A glutamate on one strand of the UPF0201 protein K9W46_00340, from Heimdallarchaeum, presents its carboxylate among valine, isoleucine, leucine and tyrosine neighbors. This mixed patch is the site considered here, and the binder is a nanobody of 126 residues. All structures and binding outcomes are computed, and none has been tested by experiment.

Target sequence, possibly one domain of the protein: MTLTISVKTPIYPTEEKEKIEKCFENLFDKKIKLKLIKEGENNFLYSSNIGIGLLKRIFSDIRQKKFLDTVRACAVIEDEYTLLLYLHKQALYSKRIAVVTEDTSSPFGHVEIRLQTEKNTAEEILDWLAPKTEKGKELSPRSFREIYSFS

Starting nanobody: QVQLVESGGGLVQAGGSLRLSCAASGRLSSAYSFGWFRQAPGKEREIVGAIRWFSGTTYYADSVRGRVTISRDYAQNTVYLQMNSLKPEDTAVYYCAAGRHRYFKEVINPDSYDYWGQGTQVTVSS

A model of the two together, with the target as the first chain:
């Protein structure tokens, strides 16, 4: 498996890095260390060392809450091998996963989840994560274990 | 709704530099991209380059590659186009545009953009 999972989120002066790290730990049951990066005058927290537990939680939550169509509509294909998802950061503070669907910003900005592969396309990853539905049901049911075949 | 206002245009001698700004009003989704387009008299509007608002991923047209840089200030809702080594052929009205792009490659197509500024004139004298 050569799937790389990265997270990036802005950090504002009223926020604390350790609190954001704790939100990820509480949600995904694994400690995470975020690095401060600067892009011009903008401060972001970033890690490219994210385990698949993040995806397992997202995969499960979007099926349980029937968000497949929403995730599929809002996912971004940055290039042939890069899939992006955006989550509302305020929902993470409340231990929830909420995909960004509107032009409205949150008080704490968004969390970018970057999924990058070497051989499998971003379309293939999207089709696995959020397959097309008909009347709210998956046309091709997928399993989380398929993630181990991505490269 | 998003409103875009370009600024920074003007007259500059060949070989000079100019920085254009595009201030956005309204709230931007992280999936938005900004495009810089230009239109010279008698020509079709063409892409100069684009940037994915949140990720900072950029695209540059071959005609300007190496001479322009697009950047953004996420906190100030502003996108910049830095142009260097300007040529008389760069004379055009420059437009800022914004749109939701599921596929970043769509940024080259003017029809993929939802909002447009009024444009700012750039004139490069020989």
């Amino acid at each position: 498996m050569t799937l790389t999972i990265s997270v990036k989120t802005p950090i504002y002066p009223t926020e604390e890095k350790e609190k954001i790290e704790k939100c990820f730990e509480n949600l995904f049951d694994k400690k995470i260390k975020l690095k401060l990066i600067k892009e011009g005058e903008n401060n972001f927290l970033y890690s490219s060392n994210i385990g698949i537990g993040l995806l397992k939680r997202i995969f499960s939550d979007i099926r349980q809450k029937k968000f497949l169509d929403t995730v599929r509509a809002c996912a971004v294909i940055e290039d042939e091998y890069t899939l992006l998802l955006y989550l509302h950061k305020q929902a993470l503070y409340s231990k929830r996963i909420a995909v960004v669907t509107e032009d409205t910003s949150s008080p704490f900005g968004h969390v970018e989840i970057r999924l990058q592969t070497e051989k499998n396309t971003a379309e293939e990853i999207l089709d696995w994560l959020a397959p097309k539905t008909e009347k709210g049901k998956e046309l091709s049911p997928r399993s989380f274990r398929e993630i181990y075949s991505f490269s | 709704q998003v409103q875009l206002v370009e600024s920074g245009g003007g007259l500059v001698q060949a070989g000079g530099s100019l920085r254009l700004s595009c201030a956005a009003s309204g709230r931007l989704s992280s999936a938005y991209s900004f495009g810089w387009f230009r239109q010279a008299p008698g020509k079709e509007r063409e892409i100069v380059g684009a940037i994915r608002w949140f990720s900072g991923t950029t695209y540059y047209a071959d005609s300007v590659r190496g001479r322009v840089t697009i950047s953004r200030d996420y906190a100030q809702n502003t996108v910049y186009l830095q142009m260097n080594s300007l040529k008389p052929e760069d004379t055009a009205v420059y437009y800022c545009a914004a749109g939701r792009h599921r596929y970043f490659k769509e940024v080259i197509n003017p029809d993929s953009y939802d909002y447009w500024g009024q444009g700012t004139q750039v004139t490069v004298s020989s």

Residues are numbered sequentially along each chain, not by an antibody scheme. In the starting model, the binder's CDR2 residues Arg52, Ser55 and Thr57 converge on that glutamate, Glu78. CDR3 runs alongside the target's Ile77, while the binder's Phe54 and framework Tyr74 cover the strands around the target's Pro10. Each variant is compared with its parent, the best design up to that point.

All told, the Arg27Leu and Arg52Asn variant is predicted to bind more weakly than the starting design. In CDR1, Arg27 only grazes the target's Asp103 and Thr104, whereas leucine packs on Asp103 and Ser105. In CDR2, Arg52 lies against the target's Glu78 and forms a salt bridge with it, but the short, neutral asparagine merely brushes Val76, Leu84 and Tyr86. The lost charge pair is the likelier cause, and the parent stays.

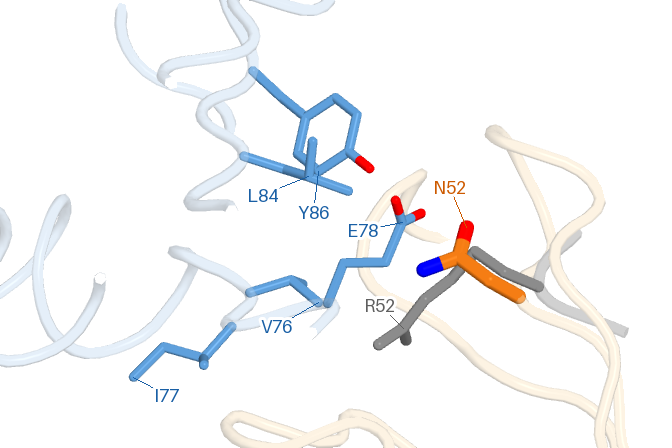
Arg52Asn beside the target's Val76, Glu78 and Tyr86, with the old side chain gray, the new one orange and target residues blue. Throughout, dashed lines are the polar contacts of just the one model drawn; only those that persist from model to model count as bonds in the text.

The model suggests that Thr57Met with Phe104Val leaves affinity far lower than before. Methionine still packs on the target's Glu78 but cannot replace the threonine's hydrogen bond. In CDR3, valine keeps the phenylalanine's backbone hydrogen bonding with the target's Ile77 and its contact with Glu78. Nearby, however, the binder's Arg52 stops packing on Glu78, and its Tyr103 on Glu123. The smaller side chain may support its neighbors less well, although either change could be responsible.

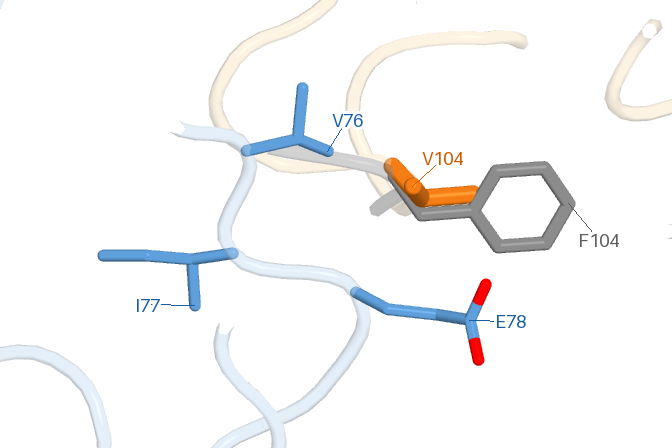
Phe104Val beside the target's Val76, Ile77 and Glu78.

The Arg52Met and Thr57Ser variant probably binds much worse, and the prediction finds no dependable arrangement for the complex. Both original residues engage the target's Glu78. Serine retains a hydroxyl but lacks threonine's methyl group, and methionine offers length without charge. The result again fits a need for a positive partner opposite the carboxylate.

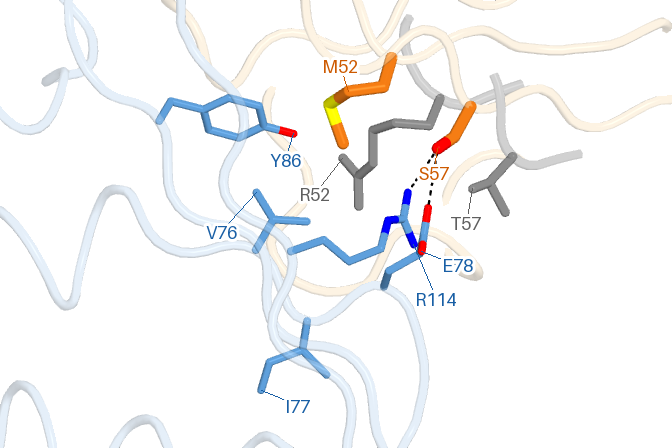
Arg52Met and Thr57Ser near the target's Glu78, Tyr86 and Arg114.

In terms of predicted binding, Ser30Ala with Tyr103Leu is a step backward from the parent. Alanine in CDR1 packs on the target's Tyr86 and His110 but loses the serine's hydrogen bond to His110. Leucine in CDR3 keeps the contact with the target's Ile77 but gives up the tyrosine's packing and hydrogen bond with Glu123, on a helix. Each change removes a hydroxyl, and the remaining nonpolar contact apparently does not compensate.

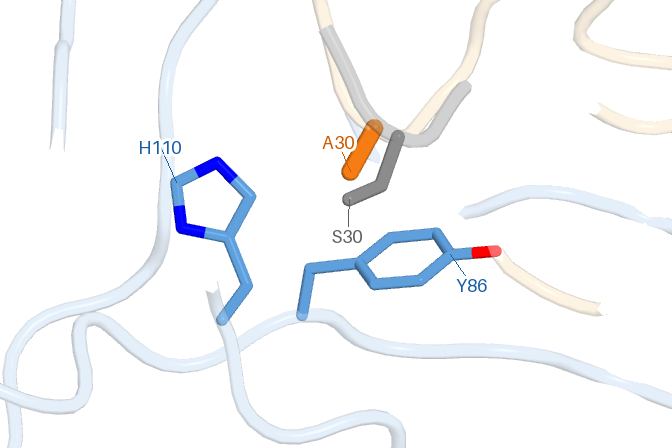
Ser30Ala beside the target's Tyr86 and His110.

With Arg27Asn and Ser30Arg, the modelled association seems to deteriorate sharply, leaving no reliable placement of the binder. Arg27 has only a glancing contact to lose, but Ser30 sits directly against the target's Tyr86 and His110. An arginine may simply be too large for that spot.

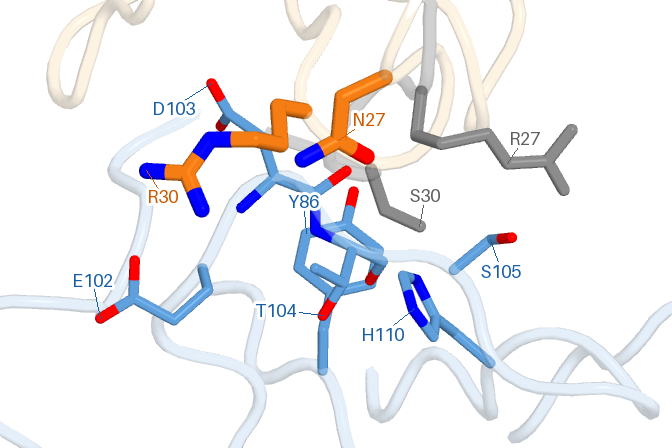
Ser30Arg and Arg27Asn, laid onto the parent's pose, near the target's Tyr86, Asp103 and His110.

The computed verdict on Arg52Asn with Phe104Leu is a probable large loss in affinity. No convincing complex emerges. Both positions pack on the target's Glu78 in the parent, and the variant removes the salt bridge and the aromatic ring together. Since the earlier Arg52Asn variant still docks, the leucine may add to the damage. The parent remains the starting design.

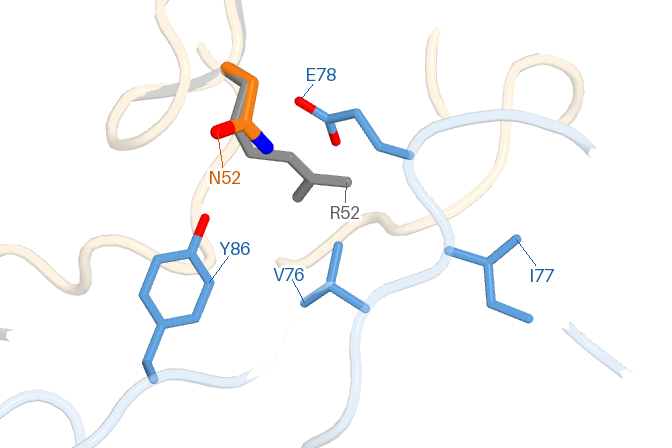
Arg52Asn, laid onto the parent's pose, near the target's Val76, Glu78 and Tyr86.

All told, the Ser30Leu and Arg100Leu variant is expected to bind far more weakly, and its position on the target is unresolved. Leucine at 30 adds bulk and removes the hydrogen bond to the target's His110. Arg100, in CDR3, only skims the target's Thr101 and Glu102, but its charge may suit that acidic loop in a way leucine cannot.

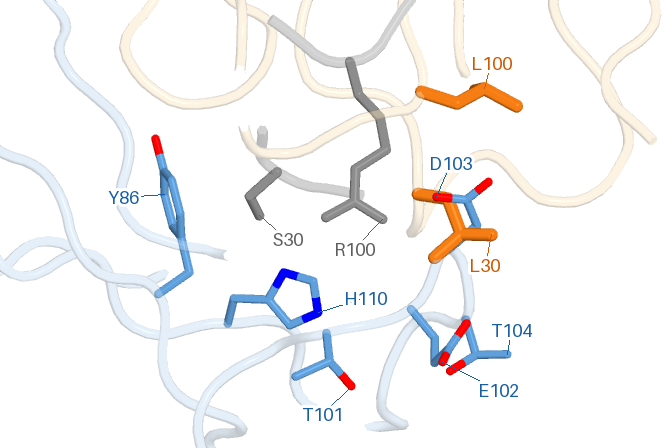
Ser30Leu and Arg100Leu, laid onto the parent's pose, near the target's Tyr86, Glu102 and His110.

The model suggests that Tyr32His with Phe54Met leaves affinity higher than before. Neither residue at 32, in CDR1, touches the target steadily. Phe54 spreads across the target's Lys8, Pro10, Tyr86, His110 and Glu112, whereas methionine keeps only Tyr86 and His110. Around it the interface adjusts: the binder's Ser30 trades its hydrogen bond with His110 for one to the backbone of the target's Cys74, and Arg52 gains packing on Val76. The binder's Arg102 also eases away from the like-charged Arg72 of the target.

There are costs, as the binder's Ala75 loses a backbone hydrogen bond to the target's Asn42 and its Asp73 approaches the acidic Glu41. A flexible methionine may let the loops settle better than a rigid ring does, but the histidine could contribute indirectly. This variant becomes the parent.

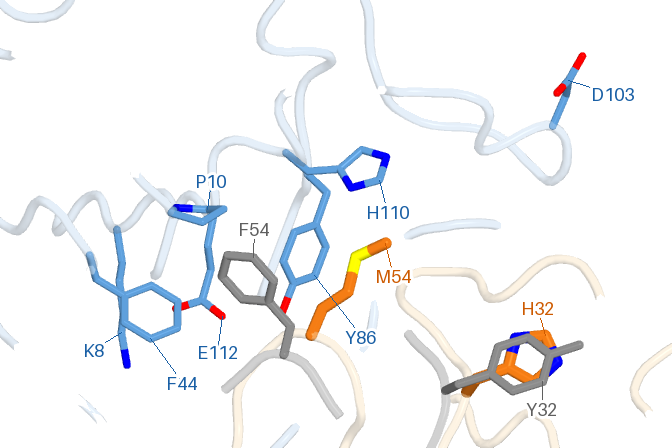
Phe54Met and Tyr32His with the target's Lys8, Pro10, Tyr86, His110 and Glu112.

The Arg27Tyr and Ser55Asn variant probably binds much worse than this parent, according to a prediction that cannot place it with confidence. In the parent, Arg27 now forms a salt bridge with the target's Asp103, and Ser55 donates a hydrogen bond to Glu78. Tyrosine cannot make the charge pair. Asparagine can donate hydrogen bonds, but its longer reach may not fit the serine's geometry.

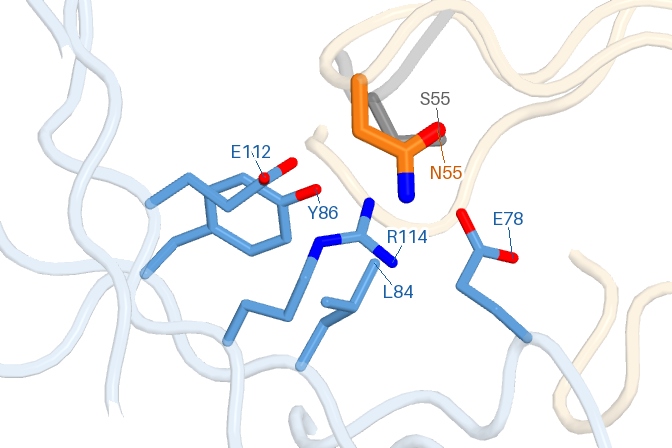
Ser55Asn, laid onto the parent's pose, near the target's Glu78, Leu84 and Tyr86.

In terms of computed binding, Leu28Ala with Ser55Leu is a long step backward, with no well-defined complex. Leu28 has no steady target contact, so any effect there is presumably through the shape of CDR1. Leucine at 55 puts a bulky hydrocarbon where a hydroxyl meets the target's Glu78, which is the more direct explanation.

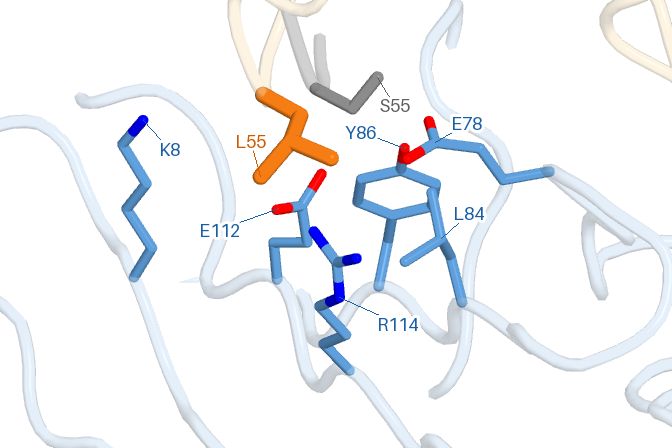
Ser55Leu near the target's Glu78, Leu84 and Tyr86.

With Ser30Asn and Thr57Ile, the predicted association seems to weaken greatly. Asparagine loses the serine's hold on the target's Cys74 backbone and Tyr86, and only grazes Asp103. Isoleucine is branched like threonine and packs on Glu78, but cannot hydrogen-bond to it. The binder's Arg52 also loses its salt bridge, and its Tyr103 no longer packs on Glu123. Met54 gains contact with the target's Pro10 and Glu112, yet that extra packing apparently cannot replace the polar network.

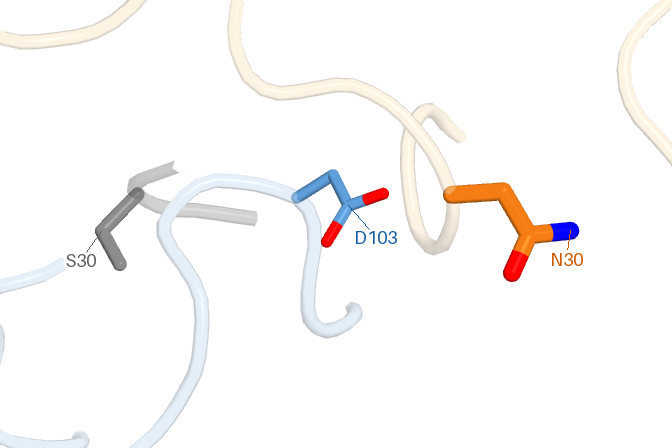
Ser30Asn near the target's Asp103, with the parent laid onto the variant's pose.

The prediction for Arg27Lys with Thr57Tyr is probably a steep loss in affinity. The binder finds no trustworthy position. Lysine preserves the charge that pairs with the target's Asp103, making it the milder change chemically. Tyrosine keeps a hydroxyl at 57 but carries it on a large ring, probably too far out to reproduce the hydrogen bond to Glu78.

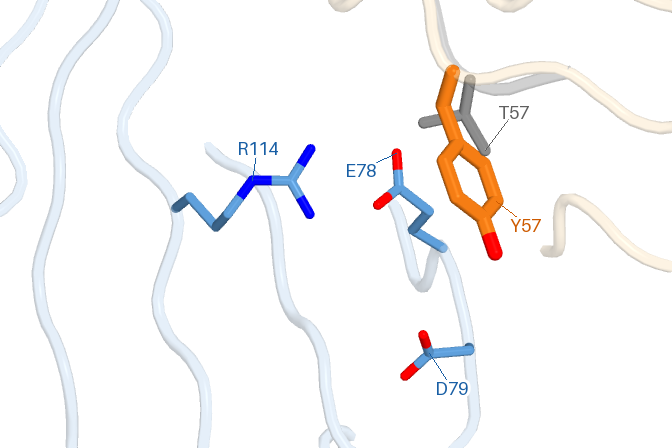
Thr57Tyr near the target's Glu78, Asp79 and Arg114.

All told, the Arg27Tyr and Leu28Phe variant is predicted to bind more strongly. Position 27 exchanges the salt bridge with the target's Asp103 for packing on Ser105, in the same loop. Phe28, like the leucine, makes no steady target contact and may act by shaping CDR1. The contacts do not fully explain the gain, and neither change can claim it alone. Because tyrosine is acceptable here, Ser55Asn looks the likelier cause of the earlier loss that included Arg27Tyr. Both changes are carried into the new parent.

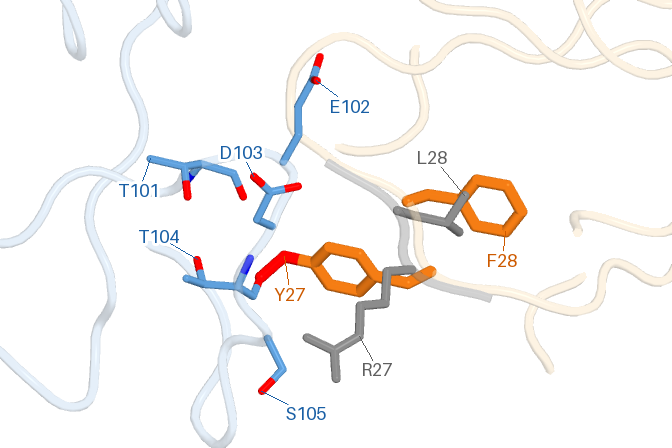
Arg27Tyr and Leu28Phe beside the target loop from Thr101 to Ser105.

The model suggests that Arg100Asp with His101Phe leaves affinity far below the parent's, and it yields no credible docking. In the parent, the binder's Arg100 packs on the target's Glu102 and forms a salt bridge with it, so aspartate would turn attraction into repulsion. His101 only lightly touches the target's Val76, and the part played by phenylalanine is unclear.

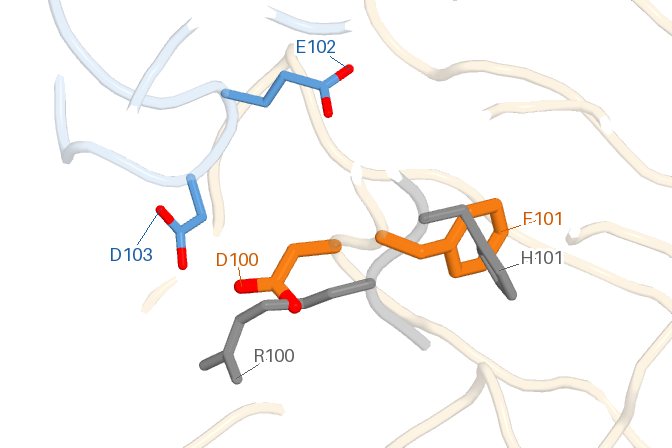
Arg100Asp and His101Phe near the target's Glu102 and Asp103.

The Tyr27Arg and Ser55Gly variant probably binds much worse, and the modelled binder shifts on the target. The restored arginine packs on the target's Glu102 instead of Ser105. Ser55 hydrogen-bonds to Glu78 and, through the backbone, to Tyr86, whereas glycine hardly reaches Tyr86. New contacts form with the target's Ala73, Val100 and Leu126, but Arg52 stops packing on Glu78 and the binder's framework Arg72 loses its salt bridge with Glu39. Earlier parents accommodate Arg27, so the missing serine is the stronger suspect.

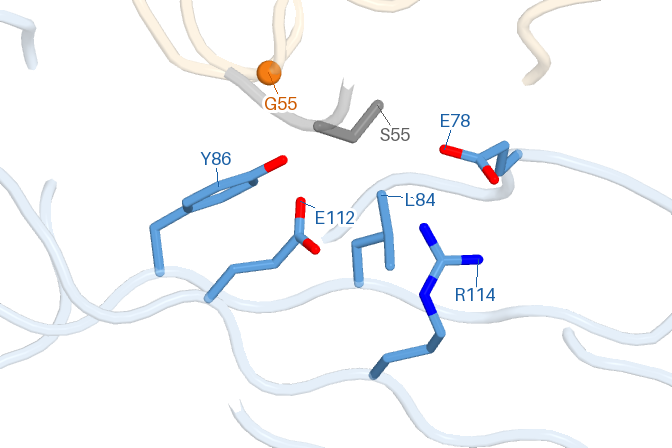
Ser55Gly near the target's Glu78, Leu84 and Tyr86.

In terms of expected binding, Ser55Arg with Tyr103Gln is a major step backward, and the complex is left undefined. Arginine might seem a natural partner for the target's Glu78, but it is much longer than serine and would add positive charge near the target's Arg114. Glutamine can hydrogen-bond, yet lacks the ring that packs on the target's Ile77 and Glu123. The parent stands.

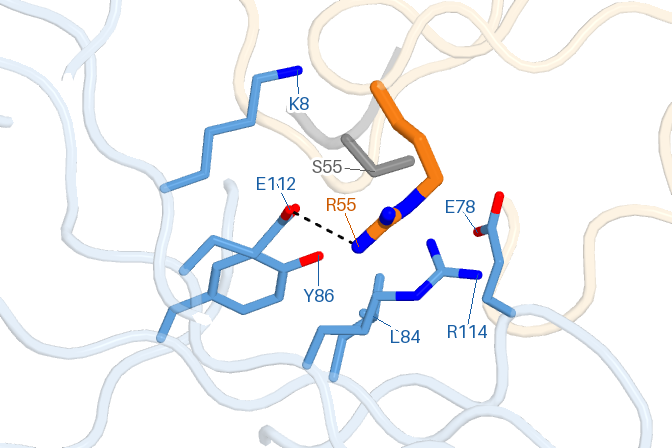
Ser55Arg near the target's Glu78, Tyr86 and Arg114.

The best design overall carries Arg27Tyr, Leu28Phe, Tyr32His and Phe54Met. It has a confidently modelled interface and is predicted to bind better than the start.

Final nanobody: QVQLVESGGGLVQAGGSLRLSCAASGYFSSAHSFGWFRQAPGKEREIVGAIRWMSGTTYYADSVRGRVTISRDYAQNTVYLQMNSLKPEDTAVYYCAAGRHRYFKEVINPDSYDYWGQGTQVTVSS

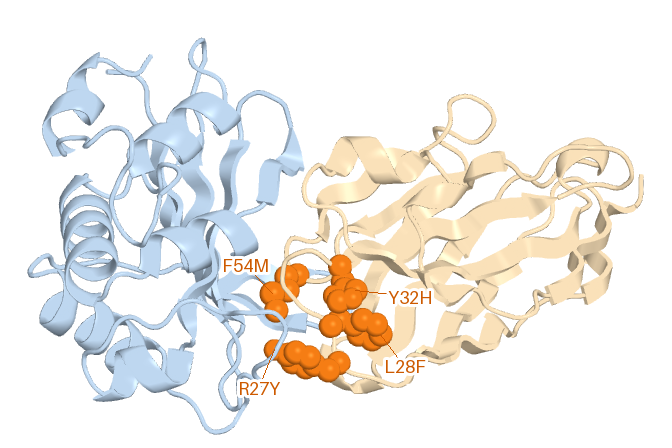
The whole final complex, with the target pale blue, the binder pale orange and the side chains that differ from the start as orange spheres.

Because the changes come in pairs, preferences at single positions are inferences. The predictions chiefly favor a precise polar fit around the target's Glu78, with arginine at binder position 52, serine at 55 and threonine at 57. Small Ser30 suits the space by the target's Tyr86 and Cys74. In CDR3, they favor a positive Arg100 opposite the target's Glu102, and aromatic Tyr103 and Phe104 alongside the backbone pairing with Ile77, the tyrosine also reaching Glu123. The binder's framework Arg72 and Tyr74, never varied, hold the target's Glu39 and the patch around Pro10 and Phe44.

The room for improvement appears at position 54 and in CDR1, where flexible Met54 with His32, and aromatic Tyr27 with Phe28, are favored as pairs. The predictions argue against neutralizing Arg52, enlarging or removing the small hydroxyl side chains at 30, 55 and 57, replacing the rings at 103 and 104, or facing the target's acidic loop with a negative charge.